The target is a protein from Geothermobacter hydrogeniphilus that contains an antitoxin Xre/MbcA/ParS-like toxin-binding domain. Its site is a largely helical surface bordered by an N-terminal loop, and the binder is an antibody Fv.

Target sequence: MPDCHSALPDIDLHDVESRCRLAKMIMRLFDHWRLPVRDQAVLLGLSPKSGTTIARYRAGRPFADRQDLLGRAGHLLGIHQALRSIFPHNIELAYRWVSQPNKQFGNTAPIEIMKQGYEGLLRIRRHLELEAP

Starting design: VH: EVQLVESGGGLVQPGGSLRLSCAASGFTSVFYLIHWVRQAPGKGLEWVASIQDDFGDISYADSVKGRFTISADTSKNTAYLQMNSLRAEDTAVYYCARPAGILTPRNLDYWGQGTLVTVSS VL: DIQMTQSPSSLSASVGDRVTITCRASQSISNYLAWYQQKPGKAPKLLIYSASKLQSGVPSRFSGSRSGTDFTLTISSLQPEDFATYYCQQSKDLDNFIFTFGQGTKVEIK

Backbone model:
């Protein structure tokens, strides 16, 4: 599994304040992507029944200092970054892209691939980075 | 390689307007967090305004609220400070600055060279 | 509103001297304080963050400390390139990104 340094380079993620801010930003990203809570949990490597944990992150709980969780968060931000580069003038299109069925993925929405696990996040991120200008 | 370059300063009469630009290079265009900090001649640093464009977080110092508007254009990697109803006390060098990353917003790691705004009759 | 009071306003020192600059916050800001160096005609440069953590590339002769609401920047052995103005900055409120700077301390050649 890639370490979180490759996903979020030059950031001290042992710092609790940074992990609180990362959690806040990811929750805001999930709101823009209009994801149900079960999908939010799955993207973070949690059980789809982890609604209480998601609620605690929204209330200000830091992400745990765990390499898998922090790496997933970094890739989620990287996906958004790539989408903003592809759609620099239409942020709503960037936000909706993950939920739109896509011919390049067999008419499956990219979010369904992202939900398959850490490698699904990586696949979508790398796809978007090749498309970005 | 990371660079911030301010422009748009100059001489303007009281009540006038100016638009400052902060062009960024070597950064990603996503999660744009930029601060404007000014320094009157011979004086200390004063925070003016902040923007995190992707999430719409905007804040202003009380001294500029209602007169200044901060914005960003992600496609140009550029932030702007629209300054209206300028007063003599707005005379300063205006810096743009940003943290190394959006997860460490407390630190102003990168600064531009500054652009001088002079408000005088 | 959080006020940052720096002292002294200026000081004169010789190369090799130990220099101490203080900054007092009007209320608790935890360790959310940074120190900046500014040379004439240049932008400020970050030296210390989180009260005591040294920014990458900053010489180890710079150090920071905290006692309650009192913060100290120390230069253990002043060098010719250290003659500058120093500012503290609080960053307690991240929700509104409200920052307050001290008024500065000018360090001059004796």
């Amino acid at each position: 599994m890639p370490d979180c340094h490759s996903a979020l380079p030059d950031i001290d993620l042992h710092d609790v304040e940074s992990r609180c801010r990362l959690a806040k930003m990811i929750m805001r990203l999930f709101d823009h992507w209009r994801l149900p809570v079960r999908d939010q949990a799955v993207l973070l490597g949690l059980s789809p029944k982890s609604g209480t944990t998601i609620a605690r992150y929204r209330a200000g709980r830091p992400f745990a200092d765990r390499q898998d969780l922090l790496g997933r968060a970094g890739h989620l931000l990287g996906i958004h970054q790539a989408l903003r580069s592809i759609f620099p003038h239409n942020i709503e299109l960037a936000y909706r892209w993950v939920s739109q069925p896509n011919k390049q993925f067999g008419n499956t929405a990219p979010i369904e691939i992202m939900k398959q696990g850490y490698e699904g996040l990586l696949r979508i991120r790398r796809h978007l980075e090749l498309e970005a200008p | 390689e990371v660079q911030l370059v301010e422009s748009g300063g100059g001489l303007v009469q009281p009540g006038g307007s100016l638009r400052l630009s902060c062009a960024a290079s070597g950064f990603t265009s996503v999660f744009y967090l930029i601060h404007w900090v000014r320094q009157a001649p011979g004086k200390g640093l004063e925070w003016v305004a902040s923007i995190q464009d992707d999430f719409g977080d905007i804040s202003y110092a009380d001294s500029v609220k209602g007169r200044f508007t901060i914005s960003a254009d992600t496609s140009k990697n550029t932030a702007y400070l629209q300054m209206n109803s300028l007063r003599a006390e707005d005379t300063a060098v205006y810096y743009c600055a940003r943290p190394a990353g959006i997860l460490t917003p407390r630190n102003l790691d990168y600064w531009g060279q500054g652009t001088l705004v002079t408000v005088s009759s | 509103d959080i006020q940052m009071t720096q002292s002294p306003s200026s000081l004169s020192a010789s190369v090799g001297d130990r220099v101490t600059i203080t900054c007092r916050a009007s209320q608790s800001i935890s360790n959310y304080l940074a120190w900046y160096q500014q040379k004439p005609g240049k932008a400020p440069k970050l030296l210390i963050y989180s009260a005591s953590k040294l920014q990458s590339g900053v010489p180890s002769r710079f150090s920071g400390s905290r006692s309650g609401t009192d913060f100290t920047l120390t230069i253990s052995s002043l060098q010719p390139e250290d003659f500058a103005t120093y500012y503290c900055q609080q960053s307690k409120d991240l929700d509104n990104f409200i920052f307050t700077f001290g008024q500065g301390t000018k360090v001059e050649i004796k």

All structures and outcomes here are model predictions, not experimental findings. Residues are numbered sequentially along each chain, not by an antibody convention.

Initially, heavy-chain CDR-H1 lies against target Leu77, His80, Gln81 and Arg84, while CDR-H2 forms salt bridges to target Arg28 and Arg84. CDR-H3 meets the N-terminal loop and the adjoining helix, which light-chain CDR-L3 also touches. Each variant is built from and compared with the incumbent, the best design so far.

Heavy-chain Val30→His/Leu103→Trp is computed to be unfavorable. In the incumbent, Val30 rests against target Gln81 and Arg84, and Leu103 sits among target Leu8, Ile11, Arg21, Leu22 and Met25. The variant cannot be placed reliably. Tryptophan may be too bulky for this mostly hydrophobic patch, but its effect is inseparable from the histidine's.

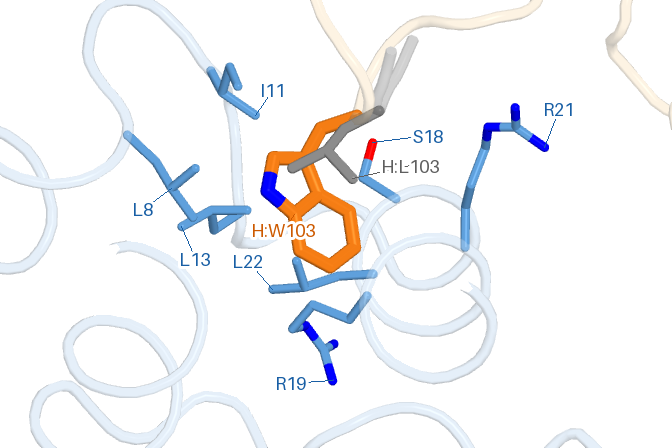
Heavy-chain Leu103→Trp is overlaid on the earlier pose near target Leu8, Ile11, Arg21 and Leu22, with the old side chain gray, the new one orange and target residues blue. Throughout, dashed lines are the polar contacts of just the one model drawn; the description keeps to bonds found in a majority of the models.

For heavy-chain Gln52→Asp/Gly56→Arg, the computed effect is unfavorable. Gln52 hydrogen-bonds to target Arg21, and Gly56 grazes target Arg28. No dependable binding geometry emerges after the substitutions. An arginine near target Arg28 could be repelled, although either substitution may be responsible.

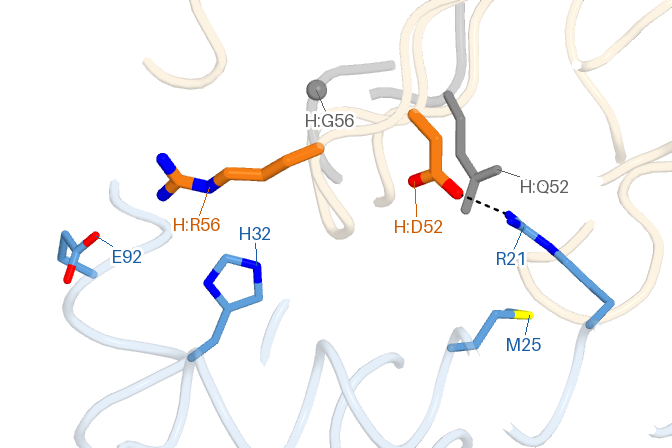
Heavy-chain Gln52→Asp/Gly56→Arg is shown with target Arg21, Met25, His32 and Glu92.

Heavy-chain Phe55→Pro/Gly56→Ala is computed to be unfavorable as well. Phe55 lies against target Met25 and Arg28, with a backbone hydrogen bond to the latter. The variant's placement is uncertain. Both substitutions restrict backbone freedom, which may distort CDR-H2.

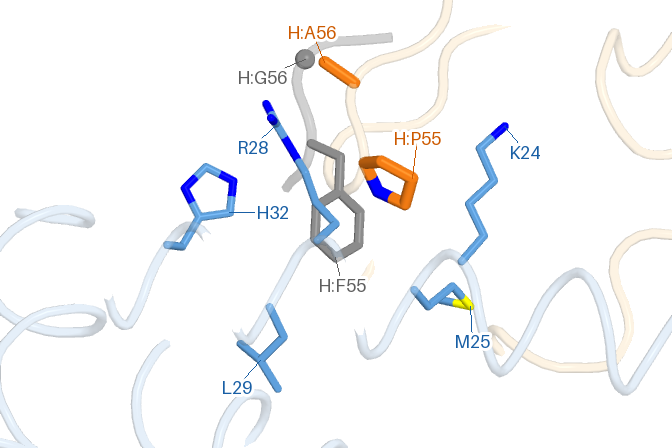
Heavy-chain Phe55→Pro/Gly56→Ala is shown with target Met25, Arg28, Leu29 and His32.

Heavy-chain Gly101→Asn is computed to be strongly favorable. Glycine makes no persistent target contact, whereas asparagine reaches target Ile11. The pose shifts: heavy-chain Asp53 and Asp54 gain backbone hydrogen bonds to target Arg84 and His80, respectively, while the Asp54 salt bridge to Arg84 is among the losses. The benefit may reflect both the added contact and a less flexible CDR-H3. This variant becomes the incumbent.

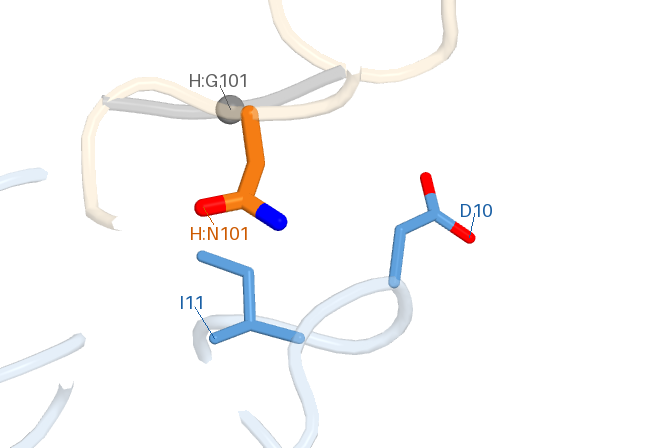
Heavy-chain Gly101→Asn is shown beside target Asp10 and Ile11.

Heavy-chain Ile102→Val with light-chain Leu94→Phe gives a favorable computed result. The shorter Val102 loses contact with target Met25, which heavy-chain Phe31 now touches. Phe94 meets target Arg21, where leucine had no stable contact in the incumbent. An aromatic ring can lie well against arginine, but neither substitution is isolated. Both are carried forward.

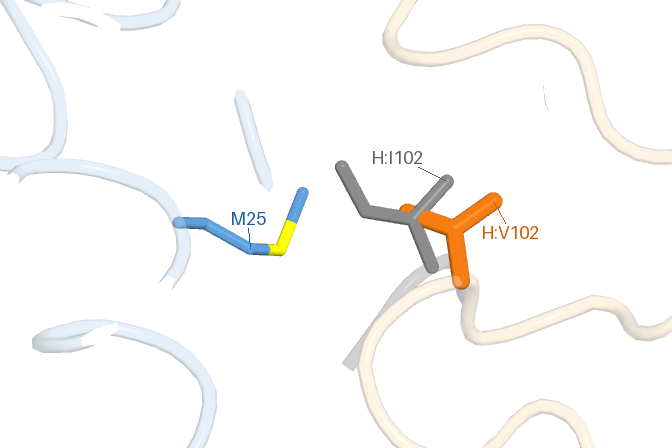
Heavy-chain Ile102→Val is shown with target Met25.

On its own, heavy-chain Gln52→Asp is computed to be strongly unfavorable. Gln52 has no lasting target contact in this incumbent, and aspartate only brushes target Arg21 and Arg28, forming no salt bridge. Heavy-chain Asp54 also loses a hydrogen bond to target His80. Another negative charge may disturb a loop that already carries Asp53, Asp54 and Asp57.

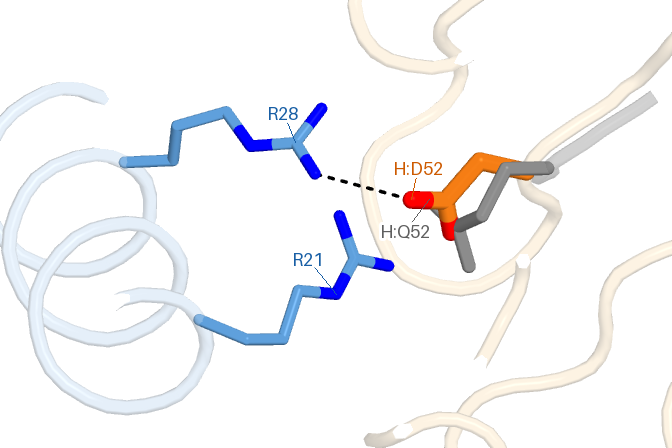
Heavy-chain Gln52→Asp is shown with target Arg21 and Arg28.

The computed effect of heavy-chain Gln52→Asp/Pro105→Ile is strongly unfavorable. Neither original residue touches the target consistently, and the variant has no well-defined placement. Because Asp52 alone carries a large penalty, the result says little about Ile105.

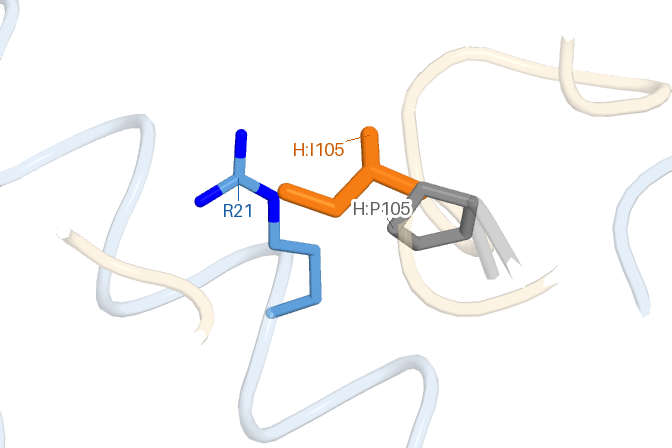
Heavy-chain Pro105→Ile is shown with target Arg21.

Heavy-chain Asp57→Asn/Leu103→Val is computed to be markedly unfavorable. Neutral asparagine forfeits the salt bridge to target Arg28. Valine keeps contact with target Ile11, Leu22 and Met25, but trades packing against target Arg21 for a backbone hydrogen bond. The lost charge pair is a plausible cause, though the shorter side chain may contribute.

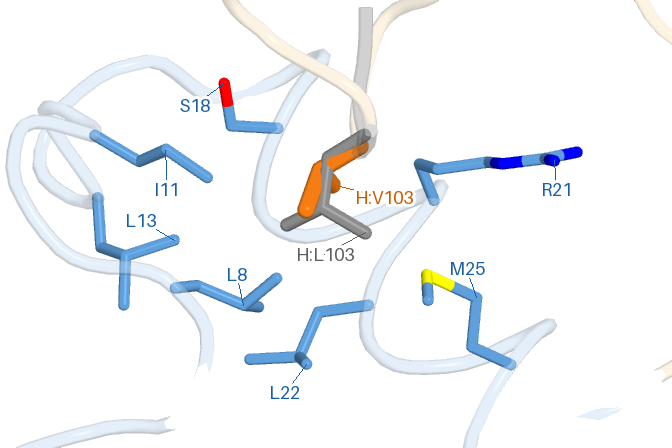
Heavy-chain Leu103→Val is shown among target Ile11, Arg21, Leu22 and Met25.

Heavy-chain Phe55→Leu/Pro105→Ile is computed to be favorable. Phe55 contacts target Arg28 and His32; in a shifted pose, leucine nestles among target Met25, Arg28, Leu29 and His80. Ile105 reaches target Arg21, which proline did not consistently do. Heavy-chain Phe31 also gains target Leu8 and Gln81, although some polar contacts to target Arg84 and Tyr95 disappear. Better nonpolar packing may explain the gain, and the pair enters the incumbent.

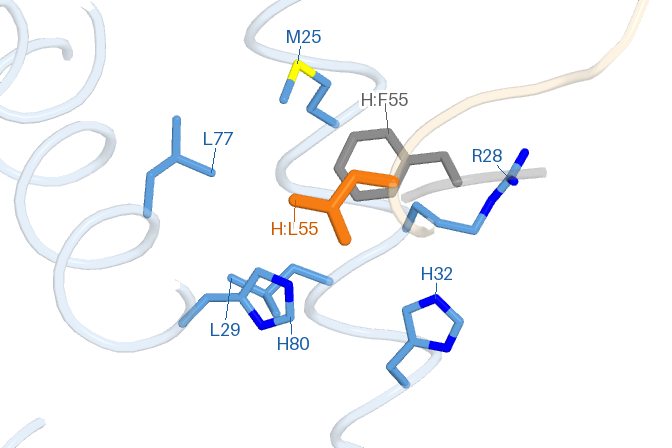
Heavy-chain Phe55→Leu is shown with target Met25, Arg28, Leu29 and His80, with the old binder overlaid on the new pose.

With heavy-chain Val30→Gln/Ile105→Ala, the computed outcome is strongly unfavorable. Glutamine retains valine's contact with target Gln81 but not with target Arg84, and alanine falls short of target Arg21. The pose moves, and heavy-chain Phe31 leaves target His80. Each substitution removes a branched hydrophobic side chain, so both may contribute.

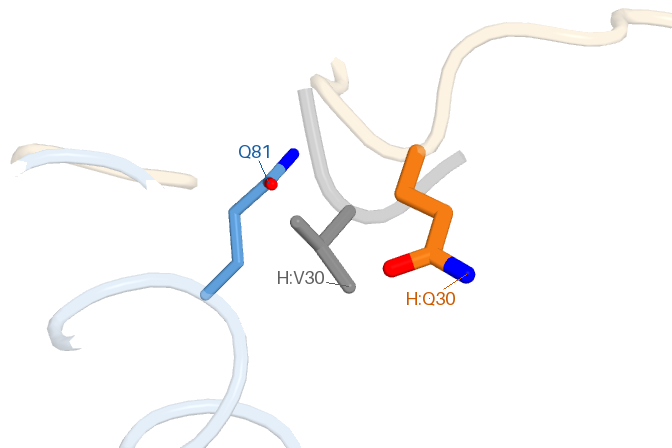
Heavy-chain Val30→Gln is shown beside target Gln81, with the old binder overlaid on the new pose.

Heavy-chain Leu55→Phe with light-chain Phe94→Leu restores two starting residues and is computed to be highly unfavorable. Phe55 keeps target Met25, Arg28 and Leu29 but exchanges His80 for His32. As the pose shifts, heavy-chain Val30 and Phe31 lose target Arg84 and Leu8, respectively. Leu94 still touches target Arg21, which suggests, without proving, that the ring at position 55 is the poorer fit.

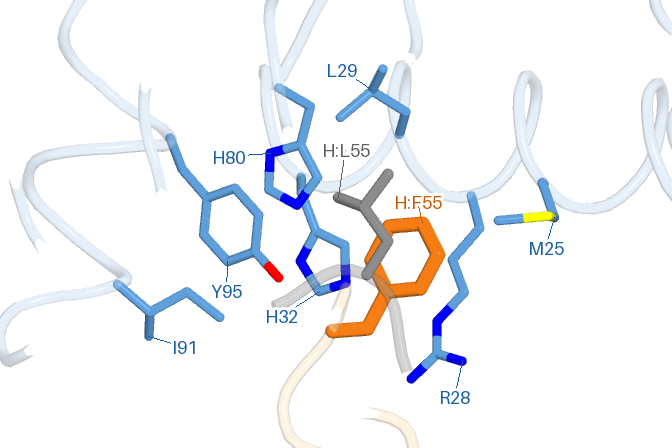
Heavy-chain Leu55→Phe is shown with target Met25, Leu29, His32 and His80, with the old binder overlaid on the new pose.

Heavy-chain Leu103→Gln is computed to be strongly unfavorable. Leucine lies among target Leu8, Ile11, Arg21 and Leu22, with a backbone hydrogen bond to target Ser18. With glutamine, the complex cannot be modelled reliably. A polar amide probably suits this patch poorly, as the tryptophan and valine tried earlier may for reasons of size.

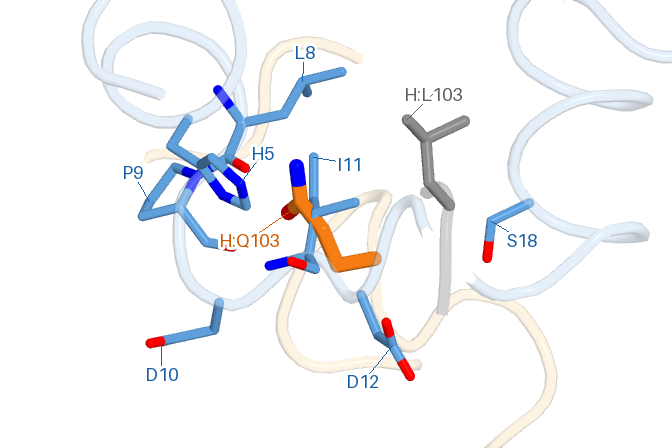
Heavy-chain Leu103→Gln is overlaid on the earlier pose near target Leu8, Ile11 and Ser18.

An unfavorable effect is computed for heavy-chain Asp54→Phe with light-chain Phe97→Tyr. Asp54 forms a salt bridge to target Arg84 and hydrogen bonds to target His32, His80 and Tyr95. In a shifted pose, Phe54 instead lies against target Leu77, His80 and Gln81, while heavy-chain Phe31 loses the latter two. Tyr97 lacks Phe97's marginal contact with target Arg21. Heavy-chain Asp53 takes over the salt bridge, but this apparently does not offset the losses.

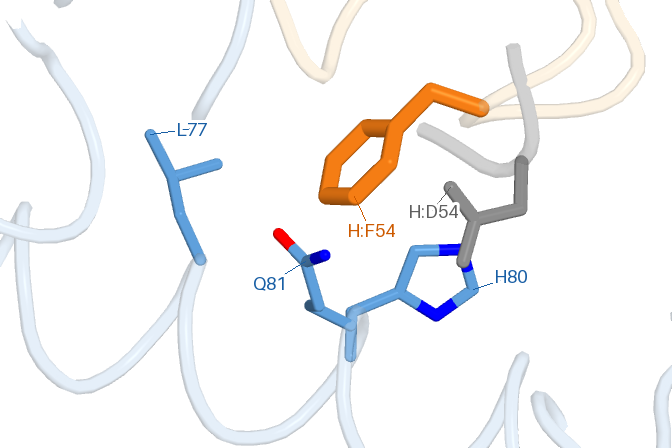
Heavy-chain Asp54→Phe is shown with target Leu77, His80 and Gln81, with the old binder overlaid on the new pose.

Light-chain Phe94→Val/Ile98→Val is computed to be favorable. Val94 gives up phenylalanine's contact with target Arg21, and neither residue at position 98 engages the target consistently. The contacts do not explain the gain, but an aromatic at position 94 appears dispensable. Both substitutions are retained.

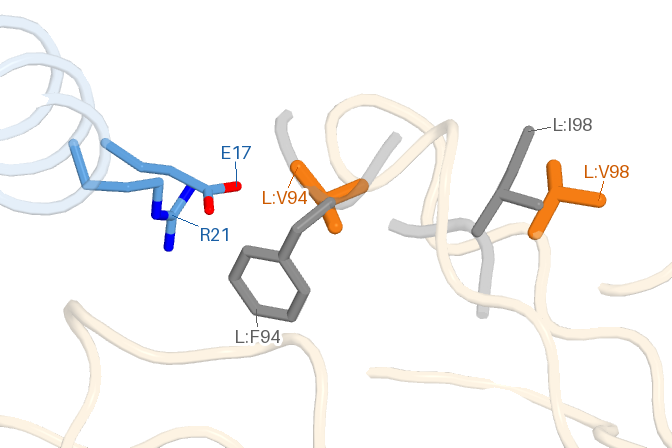
Light-chain Phe94→Val/Ile98→Val is shown with target Glu17 and Arg21.

This variant is the best overall, with a confidently modelled interface and a large computed advantage over the start. It carries heavy-chain Phe55→Leu/Gly101→Asn/Ile102→Val/Pro105→Ile and light-chain Leu94→Val/Ile98→Val.

Final design: VH: EVQLVESGGGLVQPGGSLRLSCAASGFTSVFYLIHWVRQAPGKGLEWVASIQDDLGDISYADSVKGRFTISADTSKNTAYLQMNSLRAEDTAVYYCARPANVLTIRNLDYWGQGTLVTVSS VL: DIQMTQSPSSLSASVGDRVTITCRASQSISNYLAWYQQKPGKAPKLLIYSASKLQSGVPSRFSGSRSGTDFTLTISSLQPEDFATYYCQQSKDVDNFVFTFGQGTKVEIK

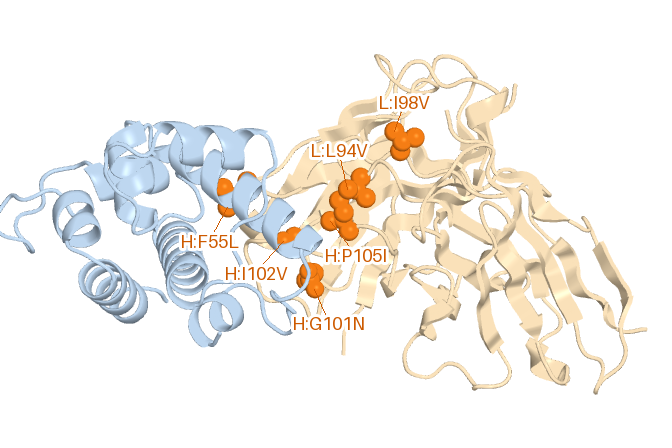
The whole final complex is shown with the target pale blue, the binder pale orange and side chains that differ from the start as orange spheres.

Against this target, the predictions favor a mainly heavy-chain interface with a hydrophobic center. Heavy-chain Leu103 fits the patch around target Leu8, Ile11 and Leu22, with Asn101 alongside Ile11. Heavy-chain Phe31, never varied, spans the target's N-terminal segment, Met25 and Leu77. Aliphatic side chains appear to suit heavy-chain positions 30 (against target Gln81 and Arg84), 55 (against Met25 and Leu29) and 105 (against Arg21), although each was changed only in combination.

Around this center, the favored design pairs opposite charges: heavy-chain Asp54 with target Arg84, heavy-chain Asp57 with target Arg28, heavy-chain Arg106 with target Glu17, and light-chain Asp95 with target Lys24. The last two pairs are untested by substitution. The clearest choices to avoid are aspartate at heavy-chain position 52, where glutamine hydrogen-bonds to target Arg21 in the final model, and polar glutamine at heavy-chain position 103. On weaker evidence from paired substitutions, the predictions also discourage resizing heavy-chain Leu103, removing the charge of heavy-chain Asp54 or Asp57, and replacing heavy-chain Gly56.